The target is the PqqA binding protein from Alphaproteobacteria.

Target sequence: MAGAVVFGEDSVPHLPRGVRLKFDTPRDQWVLLAPERMFVLDEIAHEIIKCCDGEANVAAIVDDLSGRFEAPRDAVAKDVIALLQDFADKGVMDA

Starting nanobody, numbered sequentially along the chain: DVQLQASGGGSVQAGGSLRLSCVASQNLPDDYEMGWYRQVPGSQRERVALIKNSFILYAGSVEGRFTISRDNAKNSIYLQMNNLKPEDSAVYYCRAIRNRNYWGQGTQVTVSS

Backbone model:
């Protein structure tokens, strides 16, 4: 169902069933594996997805990441939500 | 095909400063993750600093001493290294990643006591 998930600060993100992180050793990169698909992750995307455990909401993830990243909370929140929404639109993030 | 050219390494006494530069062969938008890594012979390459959009991340060992920055007009990232310590001695590499990994040639940093 297209558009079923819209991310905001109250959303609680998790990887859907059948989607997992994996390190692609031959290419020295993290990937998000889904059935019949693979998405290359940069290191920052990997850090965000590691927080998506089905327990923390986006607000908590943003608070944790903004404490570790040198950026205003608003900017971090916007970028985190944009990443999560993009992955949800691709079917590899749920809430 | 992205080519990365790192420069700015050298020898400096402890407490000194150096600025590393990494120039890309083409424009890399802010959503391209770029960063600096370093390697001491016989050890694994370690992450030093990353930059992507609003995100900047530092290794704990360099936080407060190193600053990563990006100048898109010059297709470059920089690493300002202040208060250098002998344990910062390493070959420093820049990296760009989106769908593929691109690594620069290393530039040697040597910090003497």
């Amino acid at each position: 169902m297209a558009g079923a998930v819209v991310f905001g600060e109250d959303s609680v993100p998790h990887l859907p069933r059948g989607v997992r992180l994996k390190f692609d050793t031959p290419r020295d990169q993290w990937v998000l594996l889904a059935p019949e698909r693979m998405f290359v992750l940069d290191e920052i995307a990997h850090e965000i997805i590691k927080c998506c455990d089905g327990e923390a909401n986006v607000a908590a993830i943003v608070d944790d990441l903004s404490g570790r990243f040198e950026a205003p909370r608003d900017a971090v929140a916007k970028d985190v939500i944009a990443l999560l929404q993009d992955f949800a639109d691709k079917g590899v993030m749920d809430a | 095909d992205v080519q990365l050219q790192a420069s700015g390494g050298g020898s400096v006494q402890a407490g000194g400063s150096l600025r590393l530069s990494c120039v890309a062969s083409q424009n890399l938008p802010d959503d391209y993750e770029m960063g600096w890594y370093r390697q001491v012979p016989g050890s694994q390459r370690e992450r030093v600093a990353l930059i992507k959009n609003s995100f900047i991340l530092y290794a704990g060992s360099v936080e407060g001493r190193f600053t990563i920055s990006r100048d898109n007009a010059k297709n470059s990232i920089y690493l300002q290294m202040n208060n250098l310590k002998p344990e910062d001695s390493a070959v420093y590499y820049c990296r760009a990643i989106r769908n593929r990994n691109y690594w620069g040639q290393g530039t040697q940093v040597t910090v003497s006591s």

Nothing here has been measured, and every structure and effect on binding is a computational prediction.

The first trial changes Arg100Glu in the binder's CDR3. With this change, the binder is predicted to hold the target much as before. Neither side chain makes a steady contact with the target, which probably explains why even a charge reversal passes unnoticed. The starting design remains the reference, the best design so far and the one on which each new change is made.

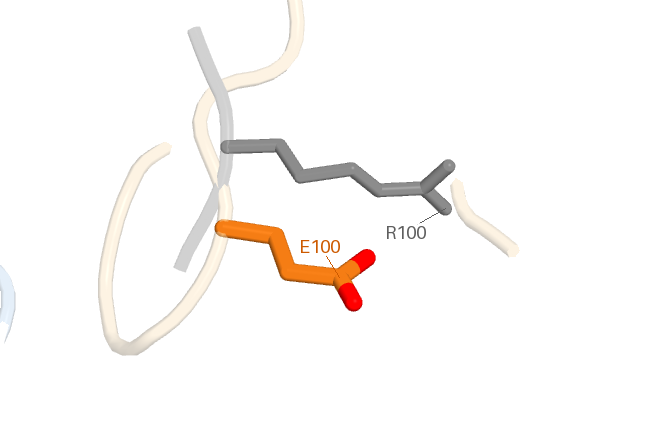
Arg100Glu, with the old side chain in gray and the new one in orange; target residues, blue in these close-ups, are too distant to be drawn here. Dashes in these pictures mark polar contacts in a single prediction; only those that persist from model to model count as bonds in the text.

Next comes Glu33Lys, in CDR1. Should this change be made, recognition of the target is expected to deteriorate sharply. Glu33 lies close to the target's Asp42, so a positive charge might seem the natural partner. But the glutamate also rests against Asp42, Glu43 and Ile44 and hydrogen bonds to the backbone of the last two. These residues sit at the start of a helix, where exposed amide groups welcome a carboxylate, and I infer that this matters more than the nearby like charge. The lysine variant has no reliable modelled pose, and Glu33 stays.

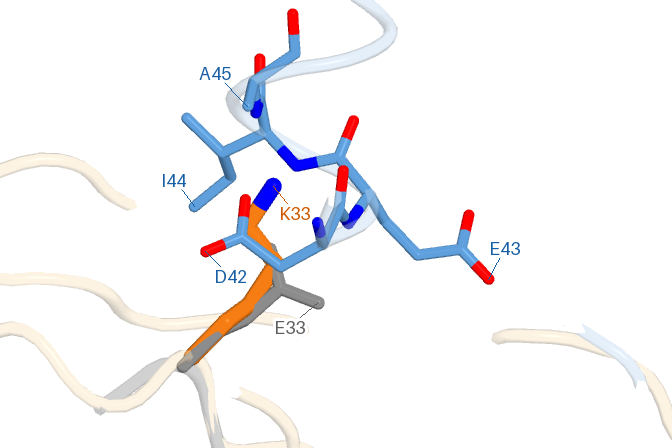
Glu33Lys, with the variant laid onto the earlier design's pose beside the target's Asp42, Glu43, Ile44 and Ala45.

Taken alone, the Lys52Ala variant, altered in CDR2, is predicted to bind less tightly than the reference. Lys52 forms a salt bridge with the target's Asp42 and lies against both that residue and Ile44. Alanine has neither the charge nor the reach for this, which is the likely cost, although the variant cannot be placed on the target with confidence. The lysine is kept.

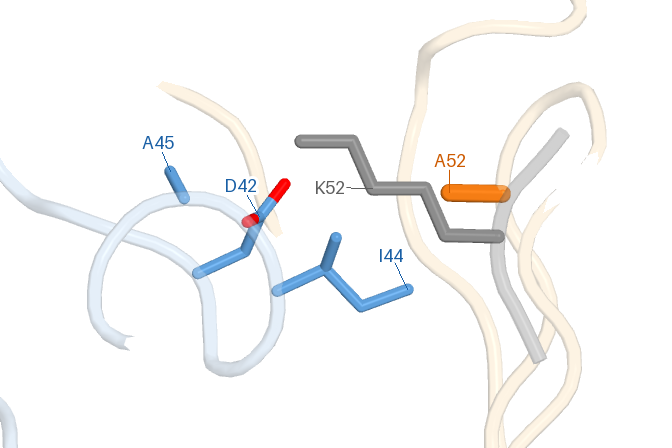
Lys52Ala near the target's Asp42, Ile44 and Ala45.

The sequence containing Phe55Leu, also in CDR2, binds more tightly in the prediction. Phe55 sits against a largely hydrophobic patch of the target, formed by Ile44, Ile48, Phe69 and Val76 together with Asp79. Leucine keeps all of these except Ile48, while the binder's Glu33 slips off Ile44. The contacts alone do not explain the gain, but a smaller, more flexible hydrophobic side chain may settle into the patch more comfortably than a rigid ring. This variant becomes the reference.

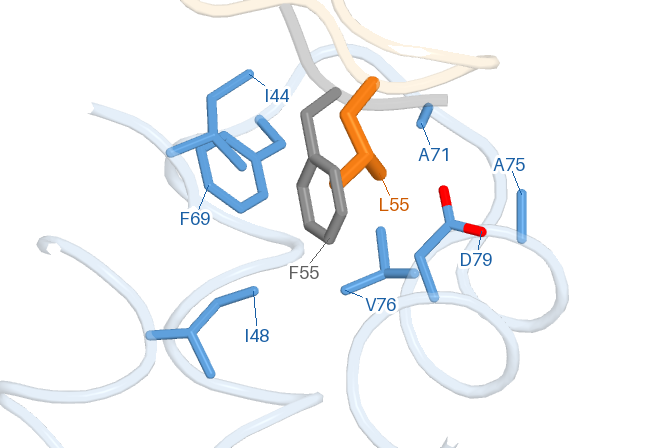
Phe55Leu among the target's Ile44, Ile48, Phe69, Ala71, Ala75, Val76 and Asp79.

With Arg98Lys, in CDR3, predicted binding is essentially unchanged. The arginine only grazes the target's Val40, and the lysine makes no lasting contact. The charge is conserved and there is little interaction to lose, so the reference stands.

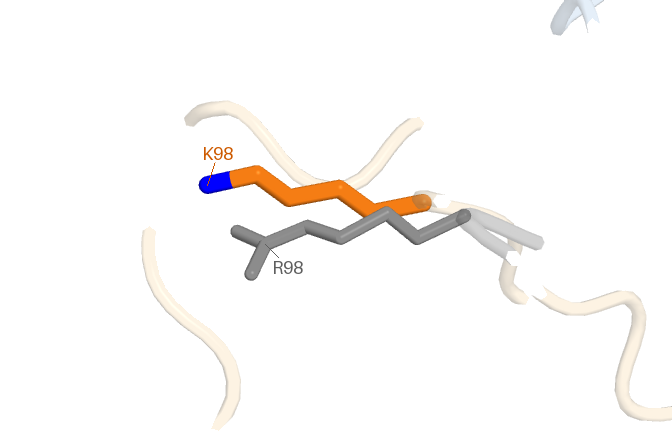
Arg98Lys, with no target residue near enough to be drawn.

Should Glu33His be made in CDR1, modelled recognition falls off steeply. Histidine removes the like charge next to the target's Asp42, but it also removes the carboxylate that bonds to the backbone of Glu43 and Ile44, and no dependable pose emerges. Two quite different replacements now fare badly here, which suggests that those backbone hydrogen bonds help to anchor the binder. Glu33 is retained.

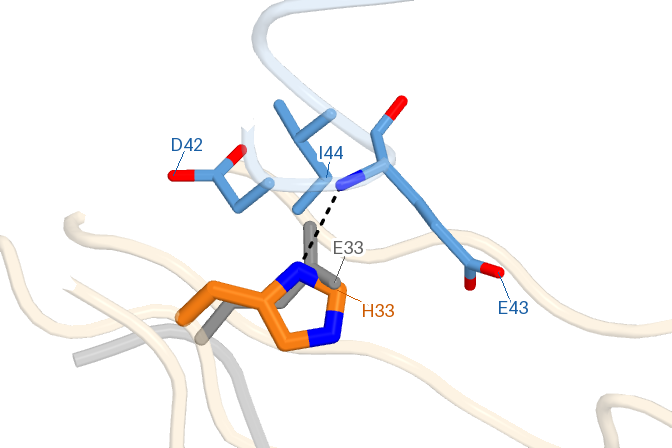
Glu33His beside the target's Asp42, Glu43 and Ile44.

On its own, Arg95Leu in CDR3 is expected to bind far less tightly than the reference. Arg95 makes a salt bridge with the target's Glu43 and a hydrogen bond to the backbone of Asp28. Leucine makes no steady contact, and the binder's Asn101 also loses its hydrogen bond to the backbone of the target's Arg27. A purely hydrophobic side chain may be ill suited to these polar surroundings and unsettle the neighboring loop, though the trial cannot tell us which loss matters. The change is dropped.

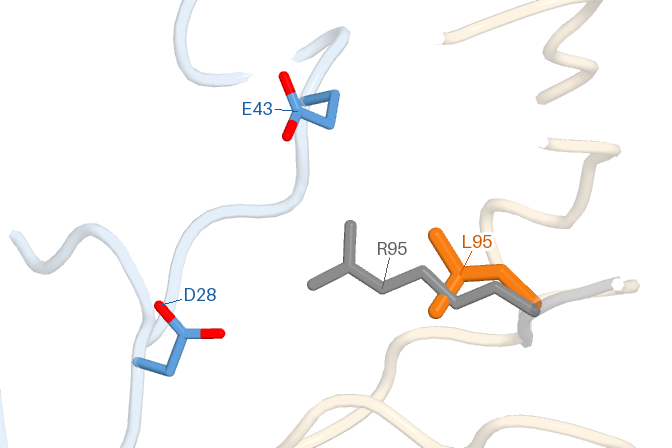
Arg95Leu with the target's Asp28 and Glu43.

The sequence carrying Asn101Gln, further along CDR3, is computed to bind more tightly. Asn101 hydrogen bonds to the backbone of the target's Arg27 and Asp28. Glutamine keeps only the bond to Arg27, and the binder's Arg95 also lets go of Asp28. Again the contacts do not account for the improvement; perhaps the longer amide reaches Arg27 with less strain on the loop. Gln101 joins Leu55 in the new reference.

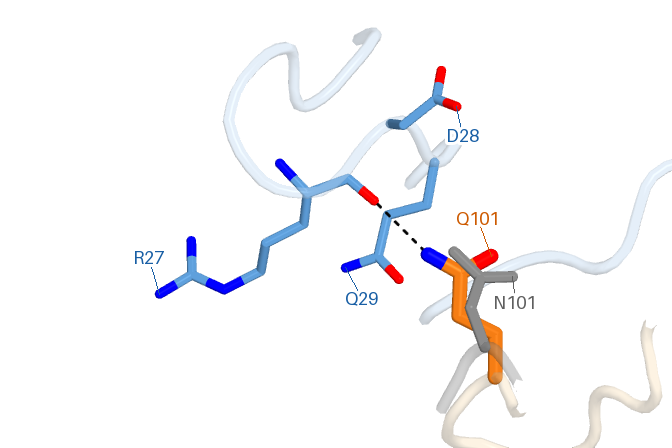
Asn101Gln alongside the target's Arg27, Asp28 and Gln29.

With Asn99Gln, another lengthened amide in CDR3, the binder is expected to bind about as avidly as before. Both side chains merely brush the target's Val40, so the extra methylene seems to find nothing useful to do. The reference keeps Asn99.

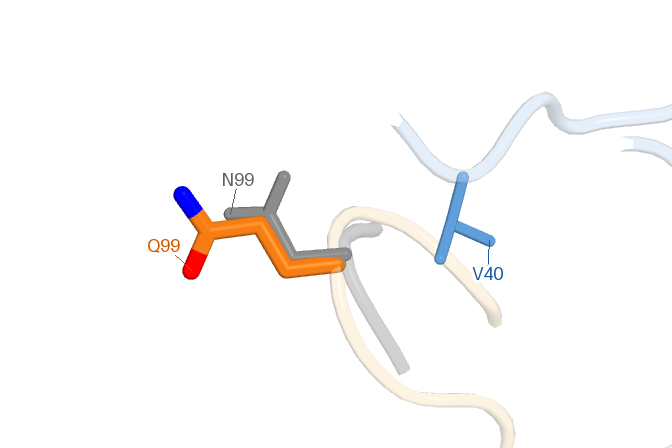
Asn99Gln near the target's Val40.

If Asn53Ile is made in CDR2, predicted recognition deteriorates. Asn53 only skims the target's Asp79, whereas isoleucine presses against it, and the binder's Ser54 gains a hydrogen bond to the same aspartate. There is more contact, then, but not necessarily better contact. A hydrophobic group against a carboxylate may displace water without offering a polar partner in return. The asparagine stays.

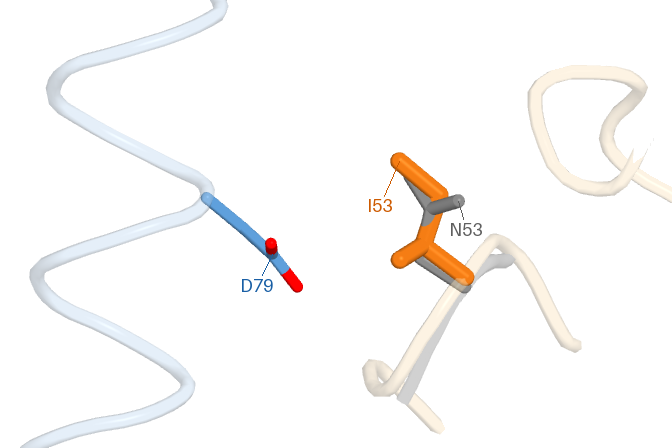
Asn53Ile next to the target's Asp79.

Taken by itself, the Leu57Phe variant in CDR2 is modelled as binding less tightly than the reference. Leucine and phenylalanine both rest on the target's Phe69, so the ring finds no new partner, and the binder's Leu50 loses its contact with Ile44. The added bulk probably nudges the neighboring hydrophobic surfaces apart. Leu57 is kept.

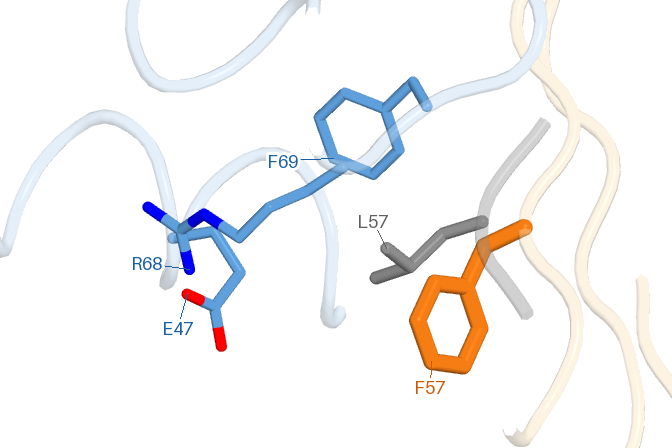
Leu57Phe with the target's Glu47, Arg68 and Phe69.

The sequence containing Leu50Trp, at the start of CDR2, binds much more loosely in the calculation. Leu50 lies against the target's Glu43 and Ile44, while tryptophan touches Glu43 but leaves Ile44. The indole is presumably too large for this spot in the middle of the interface. As in the previous trial, a bigger side chain coincides with loss of the contact between position 50 and Ile44, and the reference is unchanged.

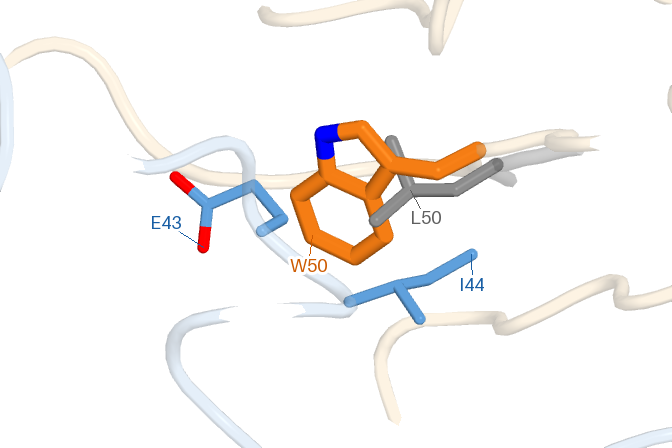
Leu50Trp against the target's Glu43 and Ile44.

With Arg95His in CDR3, the binder is predicted to bind about as well as the reference. Histidine gives up the salt bridge to the target's Glu43 and makes no steady contact of its own, while the binder's Ser54 picks up a hydrogen bond to Asp79. The salt bridge therefore looks dispensable, and its loss alone is unlikely to explain the result with leucine. Histidine may be tolerated because it is polar, but the comparison is imperfect: leucine was tried with Asn101, when Arg95 still reached the target's Asp28. With nothing gained overall, Arg95 remains.

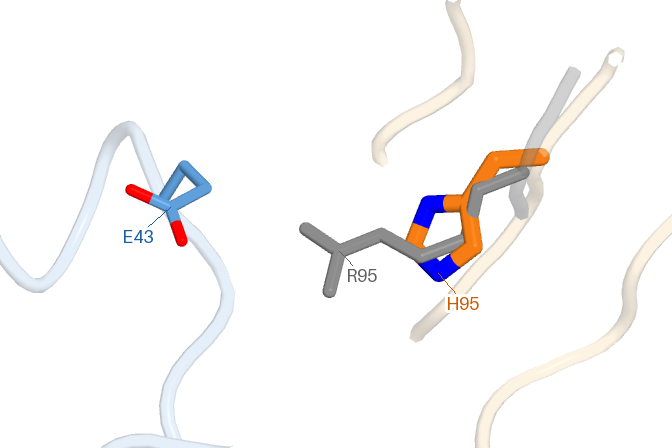
Arg95His near the target's Glu43.

Should Leu55Glu be made in CDR2, recognition is predicted to suffer badly. Leu55 nestles against the target's Ile44, Phe69, Val76 and Asp79, and the glutamate variant yields no trustworthy pose. In the same place, a carboxylate would be buried among hydrophobic side chains and beside another acid. Together with the earlier comparison to phenylalanine, this points to a site that prefers a medium-sized hydrophobic residue. Leu55 stays.

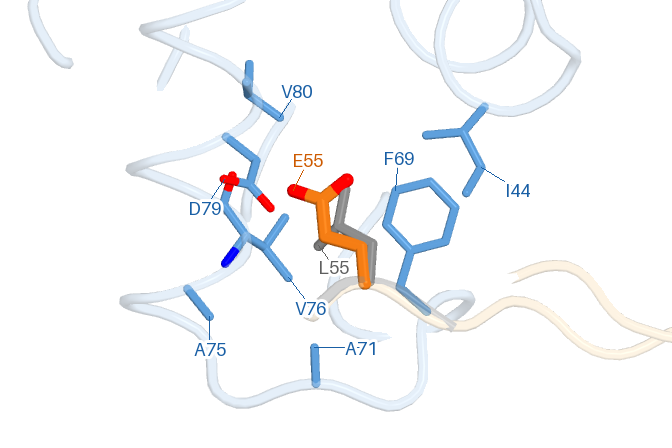
Leu55Glu, with the variant laid onto the earlier design's pose among the target's Ile44, Phe69, Ala71, Ala75, Val76, Asp79 and Val80.

Considered alone, the Gln101Asp variant in CDR3 is expected to bind less tightly than the reference. The hydrogen bond to the backbone of the target's Arg27 disappears, and the aspartate makes only glancing contact with Gln29. The binder's Ser54 again bonds to Asp79, evidently without making up the difference. A short, charged side chain may be awkward this near the target's Asp28, and the change is not kept.

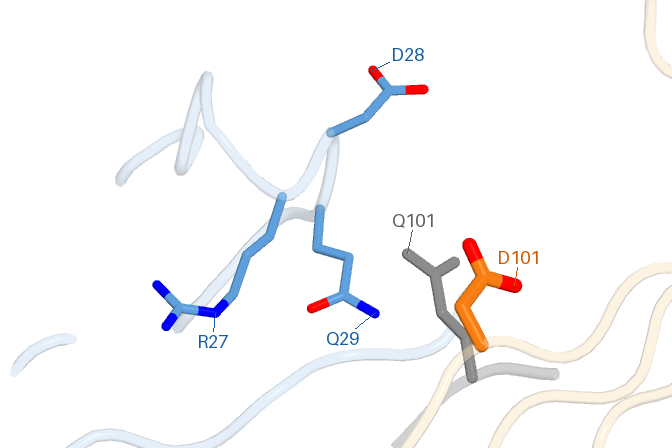
Gln101Asp beside the target's Arg27, Asp28 and Gln29.

The sequence containing Gln101Glu binds with about the same predicted tightness as the reference. Like aspartate, glutamate loses the bond to the target's Arg27 and just grazes Gln29, and here the binder's Ser54 bonds to Asp79 through both backbone and side chain. Neither the lost bond nor the negative charge can therefore be decisive alone. Length fits the series better, since glutamine outdoes asparagine and glutamate fares better than aspartate, though that is an inference. Gln101 is retained.

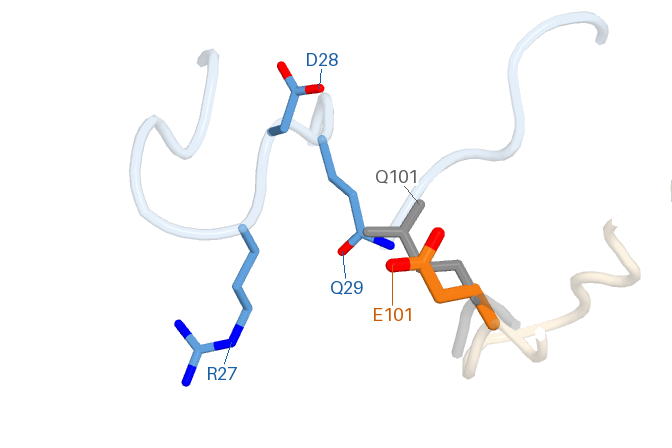
Gln101Glu beside the target's Arg27, Asp28 and Gln29.

The best design overall carries Phe55Leu and Asn101Gln. It is predicted to bind far better than the starting nanobody, with moderate confidence in the modelled interface.

Final sequence: DVQLQASGGGSVQAGGSLRLSCVASQNLPDDYEMGWYRQVPGSQRERVALIKNSLILYAGSVEGRFTISRDNAKNSIYLQMNNLKPEDSAVYYCRAIRNRQYWGQGTQVTVSS

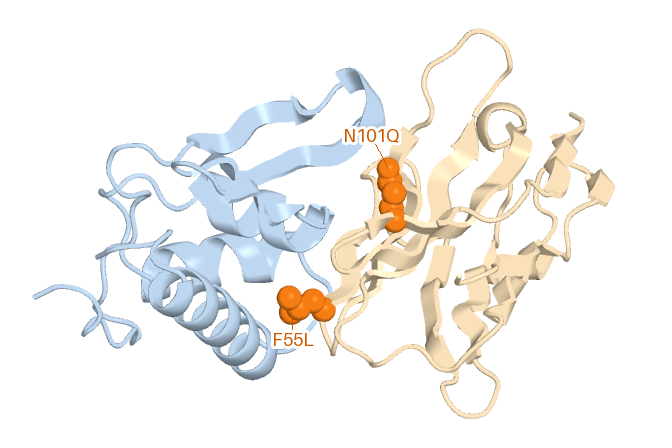
The final complex, with the target in pale blue, the binder in pale orange and the side chains that differ from the start as orange spheres.

The predictions favor a binder that grips the target's Asp42, Glu43 and Ile44 with well-matched polar groups: glutamate at binder position 33 for the exposed backbone, and lysine at 52 for Asp42. The binder's Tyr37, Arg47 and Ile97 also meet this stretch, and Ile56 pairs with the backbone of the target's Glu70, but none of these is tested. The hydrophobic surface around the target's Ile44, Phe69 and Val76 is best served by leucines at binder positions 50, 55 and 57.

In CDR3, the predictions favor a polar residue at 95, arginine or histidine, and the longer glutamine or glutamate at 101, while positions 98 to 100 tolerate the changes tried. They argue against aromatic bulk at the three leucines, an acid at 55, a short acid at 101, and hydrophobic replacements at 53 or 95. Nor do they support trading Glu33 for a basic residue simply because the target nearby is acidic.